User: The target is a DUF3859 domain-containing protein from Persicobacter.

Target sequence: MARKKKTAEVQMINYGEYEKWDREQLSLPDFKKLTDRVPAELDREFGYVLKISKGKGKRITFRIEHPGVKDEAGRVRPPFTGEVPINKNEYLFYLGDSVFGPTIEDKIGPWRMVTYIDGEQVADKTIYVDPV

Starting nanobody, numbered sequentially along the chain: EVKLVESGGGLVQPGGSLRLSCAASGSIFSFFFMGWYRQTPGKQRDLVADIKSSGRTSYGDSVKGRFTISRDNTKNTVYLQMNSLKPEDTAVYYCYGRFFSSDRYWGQGTQVTVSS

This is the structural model for those sequences.
């Protein structure tokens, strides 16, 4: 008897600025401020948290369209991408990045953060890193 | 099932070098963080180095300048090049990974012994 296929349910819990993610903490980074803008200061953490229900066995893919982050040779990197399995039916997913070195200037601008589940877009949020 | 598998540990003389690797078996999924902690008996596990999926690195103070972390996202593998090794680097080295969620994964550990 085939089990009925469930559709994943997605809720954006919060978005904006987060505290730096401590590697030792058991939870996602602590939410700091609801905003679509953060200042271009080292280690400012930003993104969003999705609550995904009924998604076990499905696959998240994501894309971060950064404002022109460069590699060590001075070339603009492609958008950051990745793939993450959903391993439980109540799943919290954090998609984010930070203002990082060695050069802050190439982090200034729009950071468009897009999430898909099994190829279907479920989130699309832009966070702006503003010059100080 | 995702598993982290370390290799490259062993015995080396002071001033020597070792290269550790850690591969995620079972998928090519991306980790937000991958890295290395180390632990000596009776002490807390200390951060050695980690690297974000974006390439940003962090190092513990005692290894900065001597150790280099790198990452191959196509192989879902992280490497630790350990140079100028000292007896105080003797420890079990654990691979660590975290997805874009609260899920955390640890390897079984690999022994590094720096001794004359």
């Amino acid at each position: 008897m085939a089990r009925k296929k469930k559709t994943a349910e997605v809720q954006m819990i919060n978005y904006g600025e987060y505290e730096k993610w401590d590697r030792e903490q058991l939870s996602l980074p602590d939410f700091k401020k609801l905003t679509d803008r953060v200042p271009a200061e080292l280690d400012r953490e930003f993104g969003y948290v999705l609550k995904i229900s009924k998604g076990k066995g499905k696959r998240i893919t994501f894309r971060i369209e950064h404002p022109g982050v460069k590699d060590e040779a001075g070339r603009v990197r492609p958008p950051f991408t990745g793939e993450v399995p959903i391993n439980k039916n109540e799943y919290l997913f954090y998609l984010g990045d930070s203002v990082f070195g060695p050069t802050i200037e190439d982090k200034i601008g729009p950071w468009r953060m897009v999430t898909y589940i099994d190829g279907e877009q479920v989130a699309d949020k832009t966070i702006y890193v503003d010059p100080v | 099932e995702v598993k982290l598998v370390e290799s490259g540990g062993g015995l080396v003389q002071p001033g020597g070098s070792l290269r550790l690797s850690c591969a995620a078996s079972g998928s090519i999924f991306s980790f937000f963080f991958m890295g290395w902690y180390r632990q000596t008996p009776g002490k807390q596990r200390d951060l050695v180095a980690d690297i974000k999926s974006s390439g940003r690195t962090s190092y513990g103070d005692s290894v900065k300048g001597r150790f280099t972390i790198s990452r191959d996202n196509t192989k879902n593998t992280v490497y630790l090049q350990m140079n100028s090794l000292k007896p105080e680097d003797t420890a079990v080295y654990y691979c660590y990974g975290r997805f874009f969620s609260s899920d955390r994964y640890w390897g079984q550990g690999t022994q590094v012994t720096v001794s004359s």

Reply: Every structure and outcome here is a computed prediction, untested by experiment.

User: What does serine in place of the binder's Asp103 do?

Reply: Asp103, in CDR3, hydrogen-bonds to the target's Asn87. The substitution is predicted to be deleterious. No reliable pose emerges, but serine may lack the reach or charge this site favors.

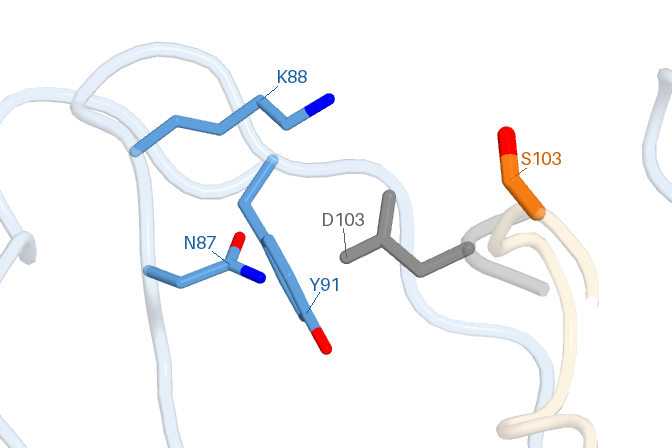
Serine in place of Asp103, overlaid on the earlier pose near Asn87, with the old side chain gray, the new orange and target residues blue. Here and below, any dashes link polar atoms that lie close in one sampled model; only those that persist from model to model count as bonds in the text.

User: What about tryptophan in place of Phe29 and leucine in place of Ser30?

Reply: In CDR1, Phe29 rests against the target's Arg59, Glu83, Val84 and Pro85, while Ser30 pairs backbones with Glu83. The predicted effect is negative. The variant cannot be placed confidently; extra bulk at either position might disturb the pairing.

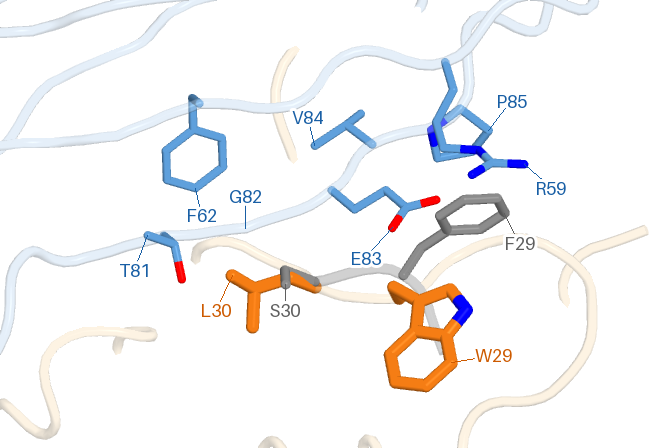
Tryptophan 29 and leucine 30, overlaid on the earlier pose near target Arg59, Glu83 and Pro85.

User: And serine in place of Asp50?

Reply: Asp50, in CDR2, forms a salt bridge with the target's Arg23. This variant is a poorer predicted binder. Its pose is uncertain, though losing the charge pair is a likely cause.

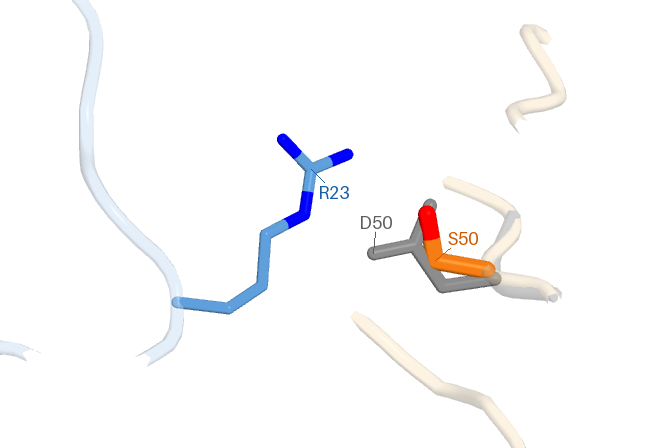
Serine in place of Asp50, overlaid on the earlier pose beside target Arg23.

User: Tyrosine in place of Lys52, with leucine in place of Phe100?

Reply: Lys52, in CDR2, forms a salt bridge with target Glu45 and a hydrogen bond with Ser98. The binder's Phe100, in CDR3, sits among target Phe62, Val84, Phe93, Tyr94 and Leu95, pairing backbones with Tyr94. The combination is predicted to be deleterious. With no dependable pose, either the lost charge or the lost ring could be responsible.

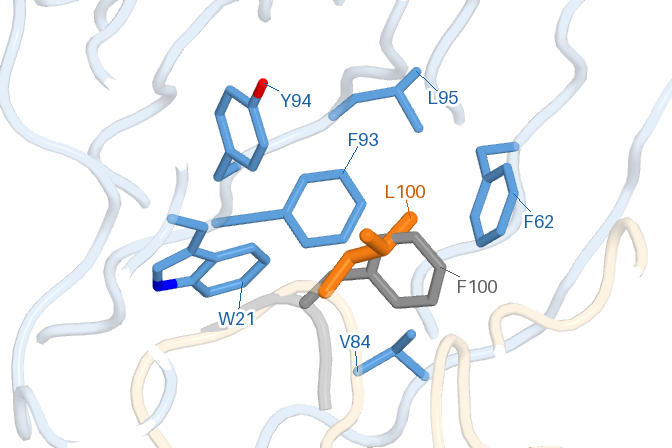
Leucine in place of Phe100, with target Phe62, Phe93, Tyr94 and Leu95.

User: Glycine in place of Ser53, with lysine in place of Arg98?

Reply: Ser53, in CDR2, has no steady contact; Arg98, in CDR3, lies against target Trp21 and hydrogen-bonds to the Gln25 backbone. The predicted effect is positive, and this becomes the working design. Lysine keeps those contacts and adds bonds to the backbones of target Asp22 and Arg23, while glycine grazes Phe80. The binder's Leu47, Ser58 and Ser102 also gain contacts with the Arg23 loop, although Arg104 loses one. Lysine may fit that loop's carbonyls better, but neither substitution is tested alone.

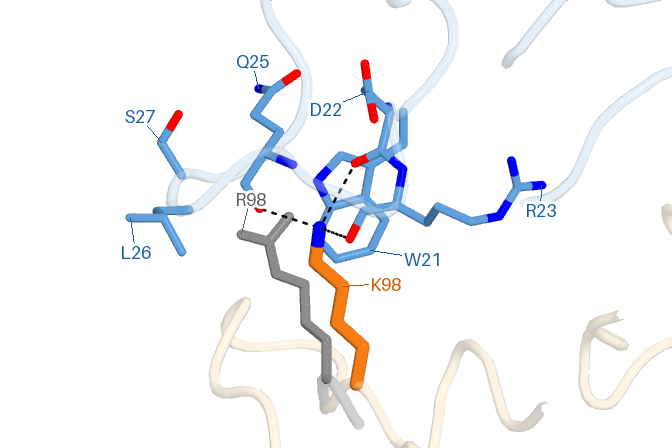
Lysine in place of Arg98, with target Trp21, Asp22, Arg23 and Gln25.

User: Methionine in place of Phe29 and asparagine in place of Ser30?

Reply: Phe29 now touches target Val84 and Pro85; Ser30 nestles against Phe62 and Gly82 and bonds to the Glu83 backbone. The variant is a far poorer predicted binder. Its placement is unresolved; possibly this strand edge needs the ring, the small serine, or both.

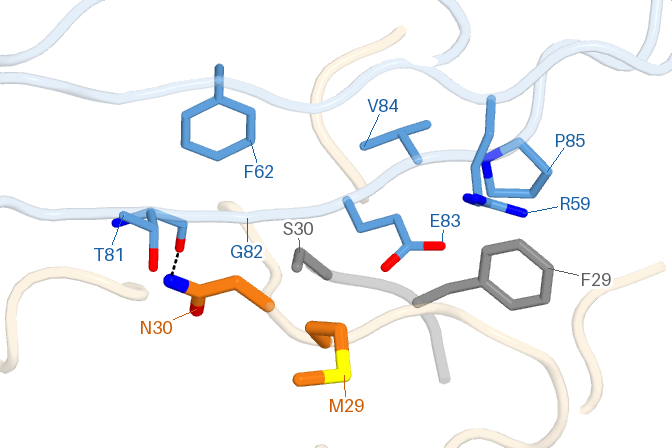
Methionine 29 and asparagine 30, with target Gly82, Glu83, Val84 and Pro85.

User: How about aspartate in place of Tyr96 and threonine in place of Phe100?

Reply: Tyr96, in CDR3, only brushes target Arg23, while Phe100 occupies the hydrophobic patch around target Phe93. The predicted effect is negative. Aspartate gains a salt bridge to Arg23, and threonine keeps the Tyr94 backbone bond but loses the packing against Val84, Tyr94 and Leu95. The binder's Ser30 also loses its backbone pairing. The reduced hydrophobic contact plausibly outweighs the new charge pair.

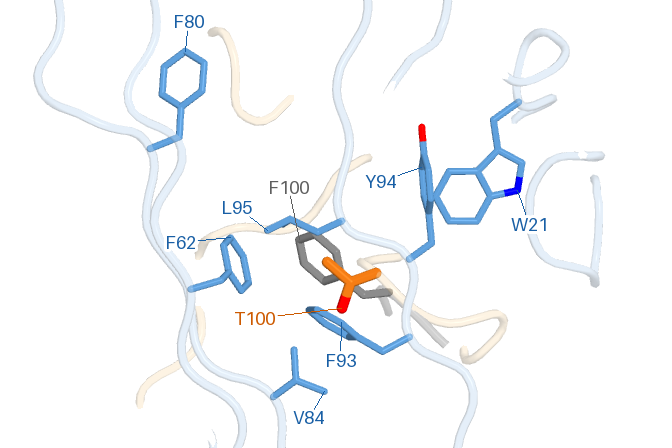
Threonine in place of Phe100, with target Phe62, Val84, Phe93 and Leu95.

User: Serine in place of Arg56?

Reply: Arg56, in CDR2, forms a salt bridge with target Asp43 and leans on the target's own Phe100, close to the like-charged Lys20. The substitution is predicted to be deleterious. Serine still touches that phenylalanine, but the bridge disappears, along with some CDR3 contacts. The attraction to Asp43 probably matters more than any repulsion from Lys20.

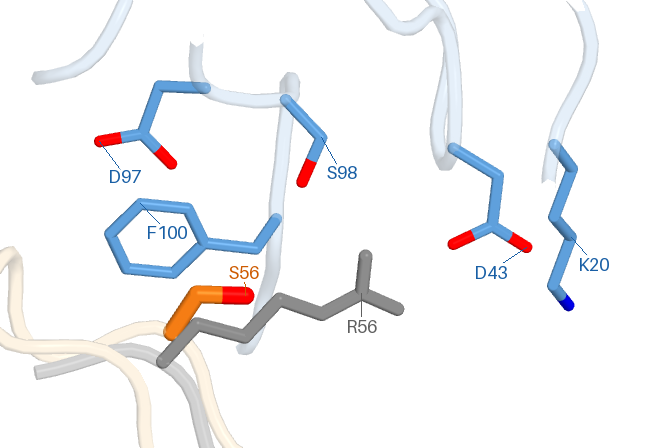
Serine in place of Arg56, with target Lys20, Asp43 and Phe100.

User: And isoleucine in place of Arg56?

Reply: This removes the same arginine from target Asp43 and Phe100. The predicted effect is strongly negative. No trustworthy pose results; a branched hydrocarbon cannot pair with Asp43 and may suit these polar surroundings even less than serine.

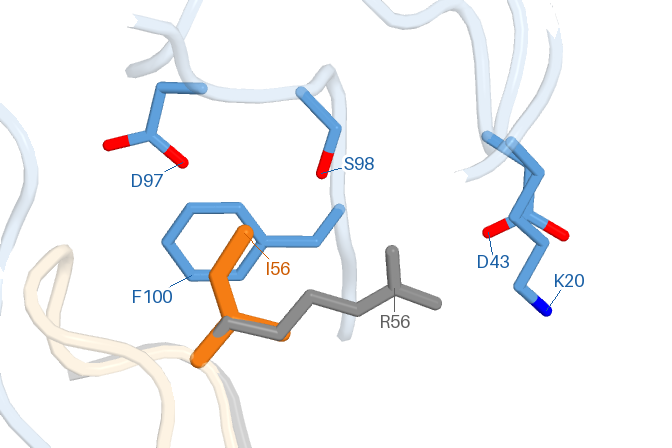
Isoleucine in place of Arg56, overlaid on the earlier pose near target Asp43 and Phe100.

User: Leucine in place of Phe32, with threonine in place of Asp103?

Reply: Phe32, in CDR1, contacts target Trp21 and Tyr94; Asp103 now just skims Asn87. The pair is predicted to be strongly deleterious. The binding geometry is unclear, so lost aromatic packing and lost charge both remain possible causes.

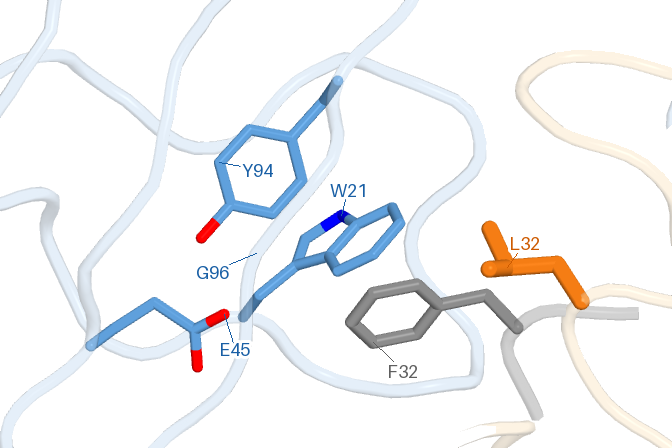
Leucine in place of Phe32, with target Trp21 and Tyr94.

User: Tryptophan in place of both Phe29 and Asp50?

Reply: Phe29 lies on target Val84 and Pro85, and Asp50 pairs with Arg23. This is a much poorer predicted binder, without a settled pose. As with serine at 50, Arg23 loses its acidic partner, and the large rings may add crowding.

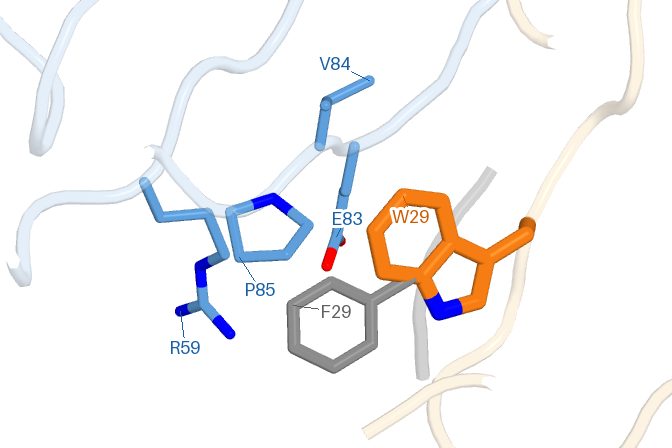
Tryptophan in place of Phe29, with target Arg59, Val84 and Pro85.

User: Arginine in place of Lys52?

Reply: Lys52 still engages target Glu45 and Ser98. The substitution is predicted to be strongly beneficial and joins the working design. Arginine keeps the Glu45 salt bridge and trades the Ser98 bond for contact with Asp97, while the binder's Ser101 loses its bond to target Tyr91. The broad guanidinium group may suit this acidic patch, though the contacts hardly explain so large a gain.

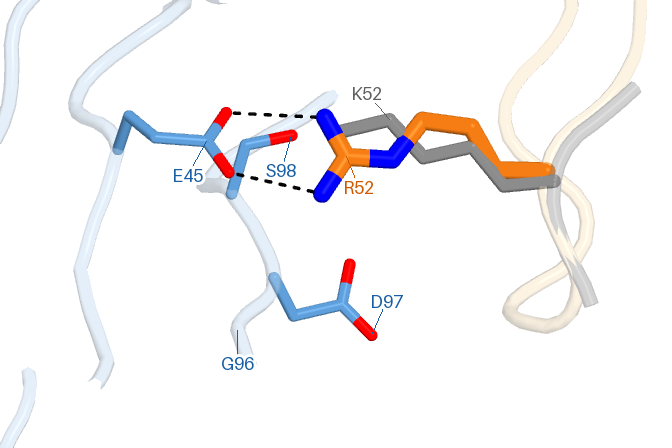
Arginine in place of Lys52, with target Glu45, Asp97 and Ser98.

User: Methionine in place of Phe32 and phenylalanine in place of Tyr96?

Reply: Phe32 touches target Trp21, Tyr94 and Gly96, and Tyr96 grazes Arg23. The predicted effect is strongly negative. Methionine retains only Trp21, phenylalanine makes no steady contact, and the binder's Ser102 loses bonds to the target backbone. Together with the leucine variant, this suggests a need for a ring at 32, though neither isolates it.

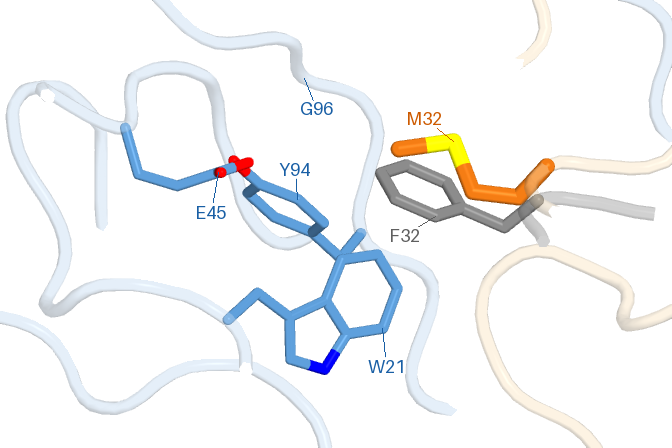
Methionine in place of Phe32, with target Trp21, Tyr94 and Gly96.

User: Serine in place of Phe99, with glutamate in place of Asp103?

Reply: In CDR3, Phe99 rests on target Pro85, and Asp103 scarcely reaches Asn87 and Lys88. The variant is a better predicted binder and becomes the working design. Serine only brushes target Trp21, but glutamate forms a salt bridge with Lys88, and the binder's Ile28 backbone gains a bond to target Arg59. Glutamate's extra reach may help, although serine's share cannot be separated.

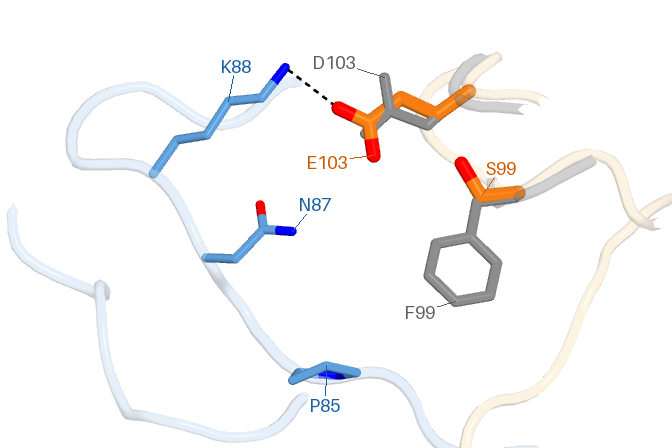
Serine 99 and glutamate 103, with target Pro85, Asn87 and Lys88.

User: Valine in place of Ser102 and isoleucine in place of Arg104?

Reply: In CDR3, Ser102 hydrogen-bonds to the backbone of target Gln25, Leu26 and Ser27; Arg104 lightly touches Arg23 and Glu24. The pair is predicted to be neutral and is not kept. Valine loses those bonds, while isoleucine settles against Glu24 and Leu26, perhaps compensating.

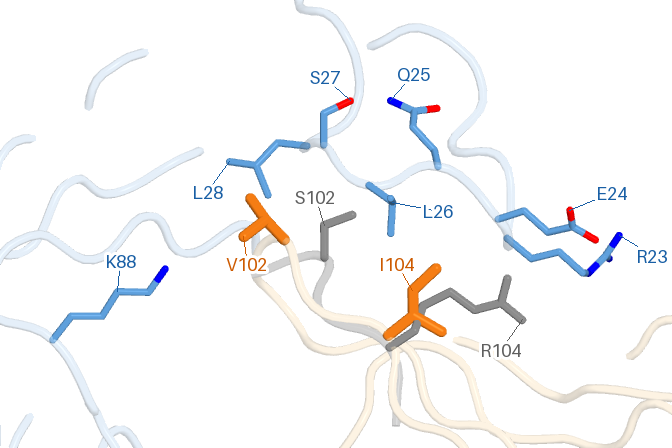
Valine 102 and isoleucine 104, with target Glu24, Gln25, Leu26 and Ser27.

User: Glutamine in place of Gly55?

Reply: Gly55, in CDR2, makes glancing contact with the target's Arg77 and Phe100. The substitution is predicted to be deleterious. Glutamine touches them just as lightly, so the contacts offer no explanation; the turn may favor glycine's flexibility.

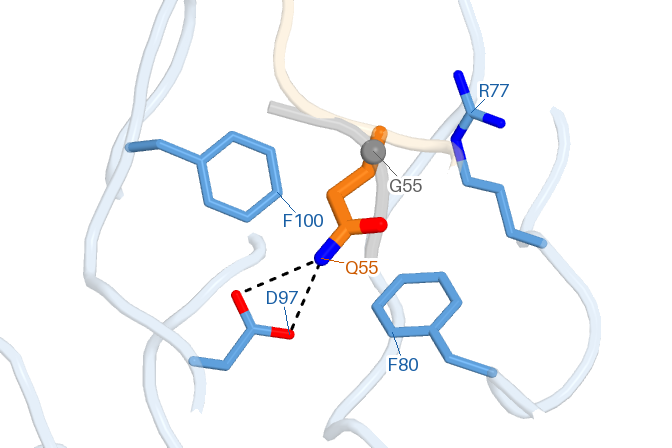
Glutamine in place of Gly55, with target Arg77 and Phe100.

User: Arginine in place of Ser30, with serine in place of Arg52?

Reply: Ser30 lies along target Gly82 and Glu83, and Arg52 pairs with Glu45. The result is a far poorer predicted binder. Arginine 30 keeps the backbone pairing and adds target Thr81, but serine 52 has no steady partner, and the links to target Arg59 and Lys88 vanish. Losing the Glu45 bridge probably contributes.

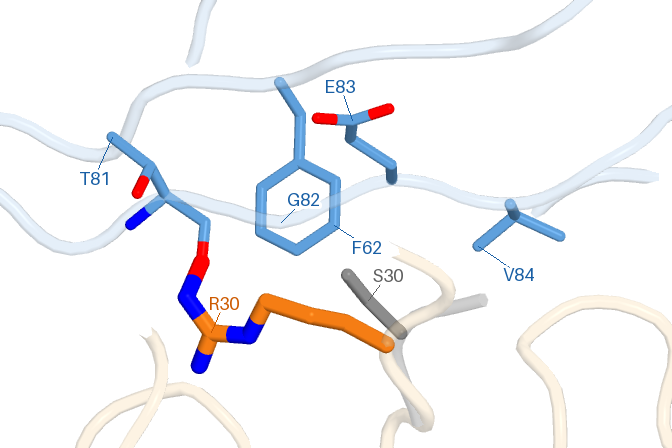
Arginine in place of Ser30, with target Thr81, Gly82 and Glu83.

User: Threonine in place of Ser102?

Reply: Ser102 bonds to the target backbone from Gln25 to Ser27 and touches Leu28. The predicted effect is neutral, so serine stays. Threonine loses those bonds, but the binder's Ser101 gains one to target Leu92 and Arg104 meets Leu26, which may offset the loss.

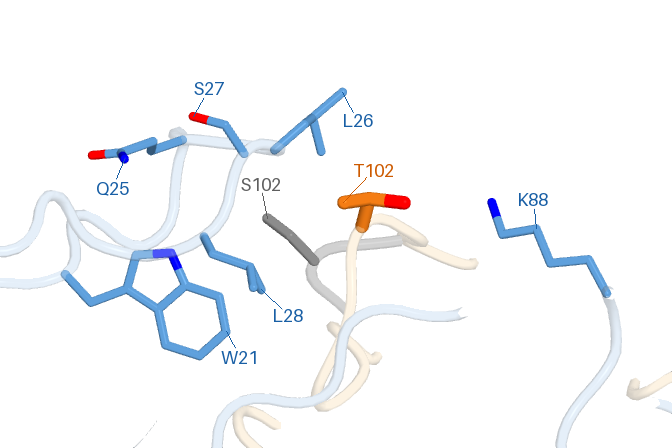
Threonine in place of Ser102, with target Gln25, Leu26 and Ser27.

User: Which design is best overall, and what does this target want?

Reply: The working design carrying Arg52, Gly53, Lys98, Ser99 and Glu103 is best, a far better predicted binder than the start.

Final sequence: EVKLVESGGGLVQPGGSLRLSCAASGSIFSFFFMGWYRQTPGKQRDLVADIRGSGRTSYGDSVKGRFTISRDNTKNTVYLQMNSLKPEDTAVYYCYGKSFSSERYWGQGTQVTVSS

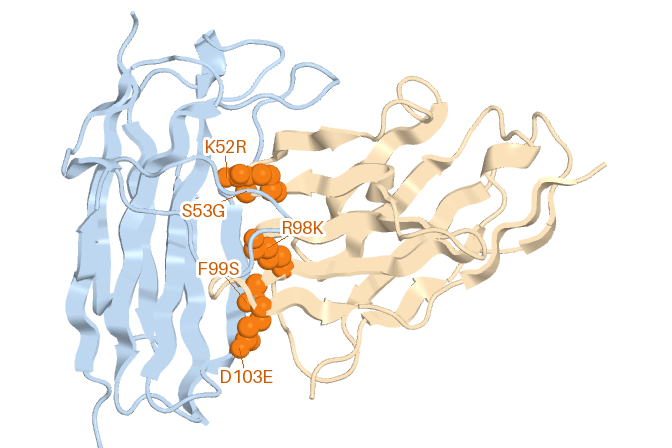
The final complex, with the target pale blue, the binder pale orange and side chains that differ from the start as orange spheres.

The predictions favor complementary charges on the binder: Asp50 for target Arg23, Arg52 for Glu45, Arg56 for Asp43 and, less certainly, Glu103 for Lys88. Evidence from paired substitutions also favors Lys98 against the Arg23 loop's backbone, Phe32 against target Trp21 and Tyr94, Phe100 in the hydrophobic patch, and Phe29 with a small Ser30 along the Glu83 strand.

Binder positions 102 and 104 appear more tolerant. The predictions argue against removing the salt bridges, replacing the rings at 32 and 100 with nonaromatic side chains, and adding bulk at 30 or 55.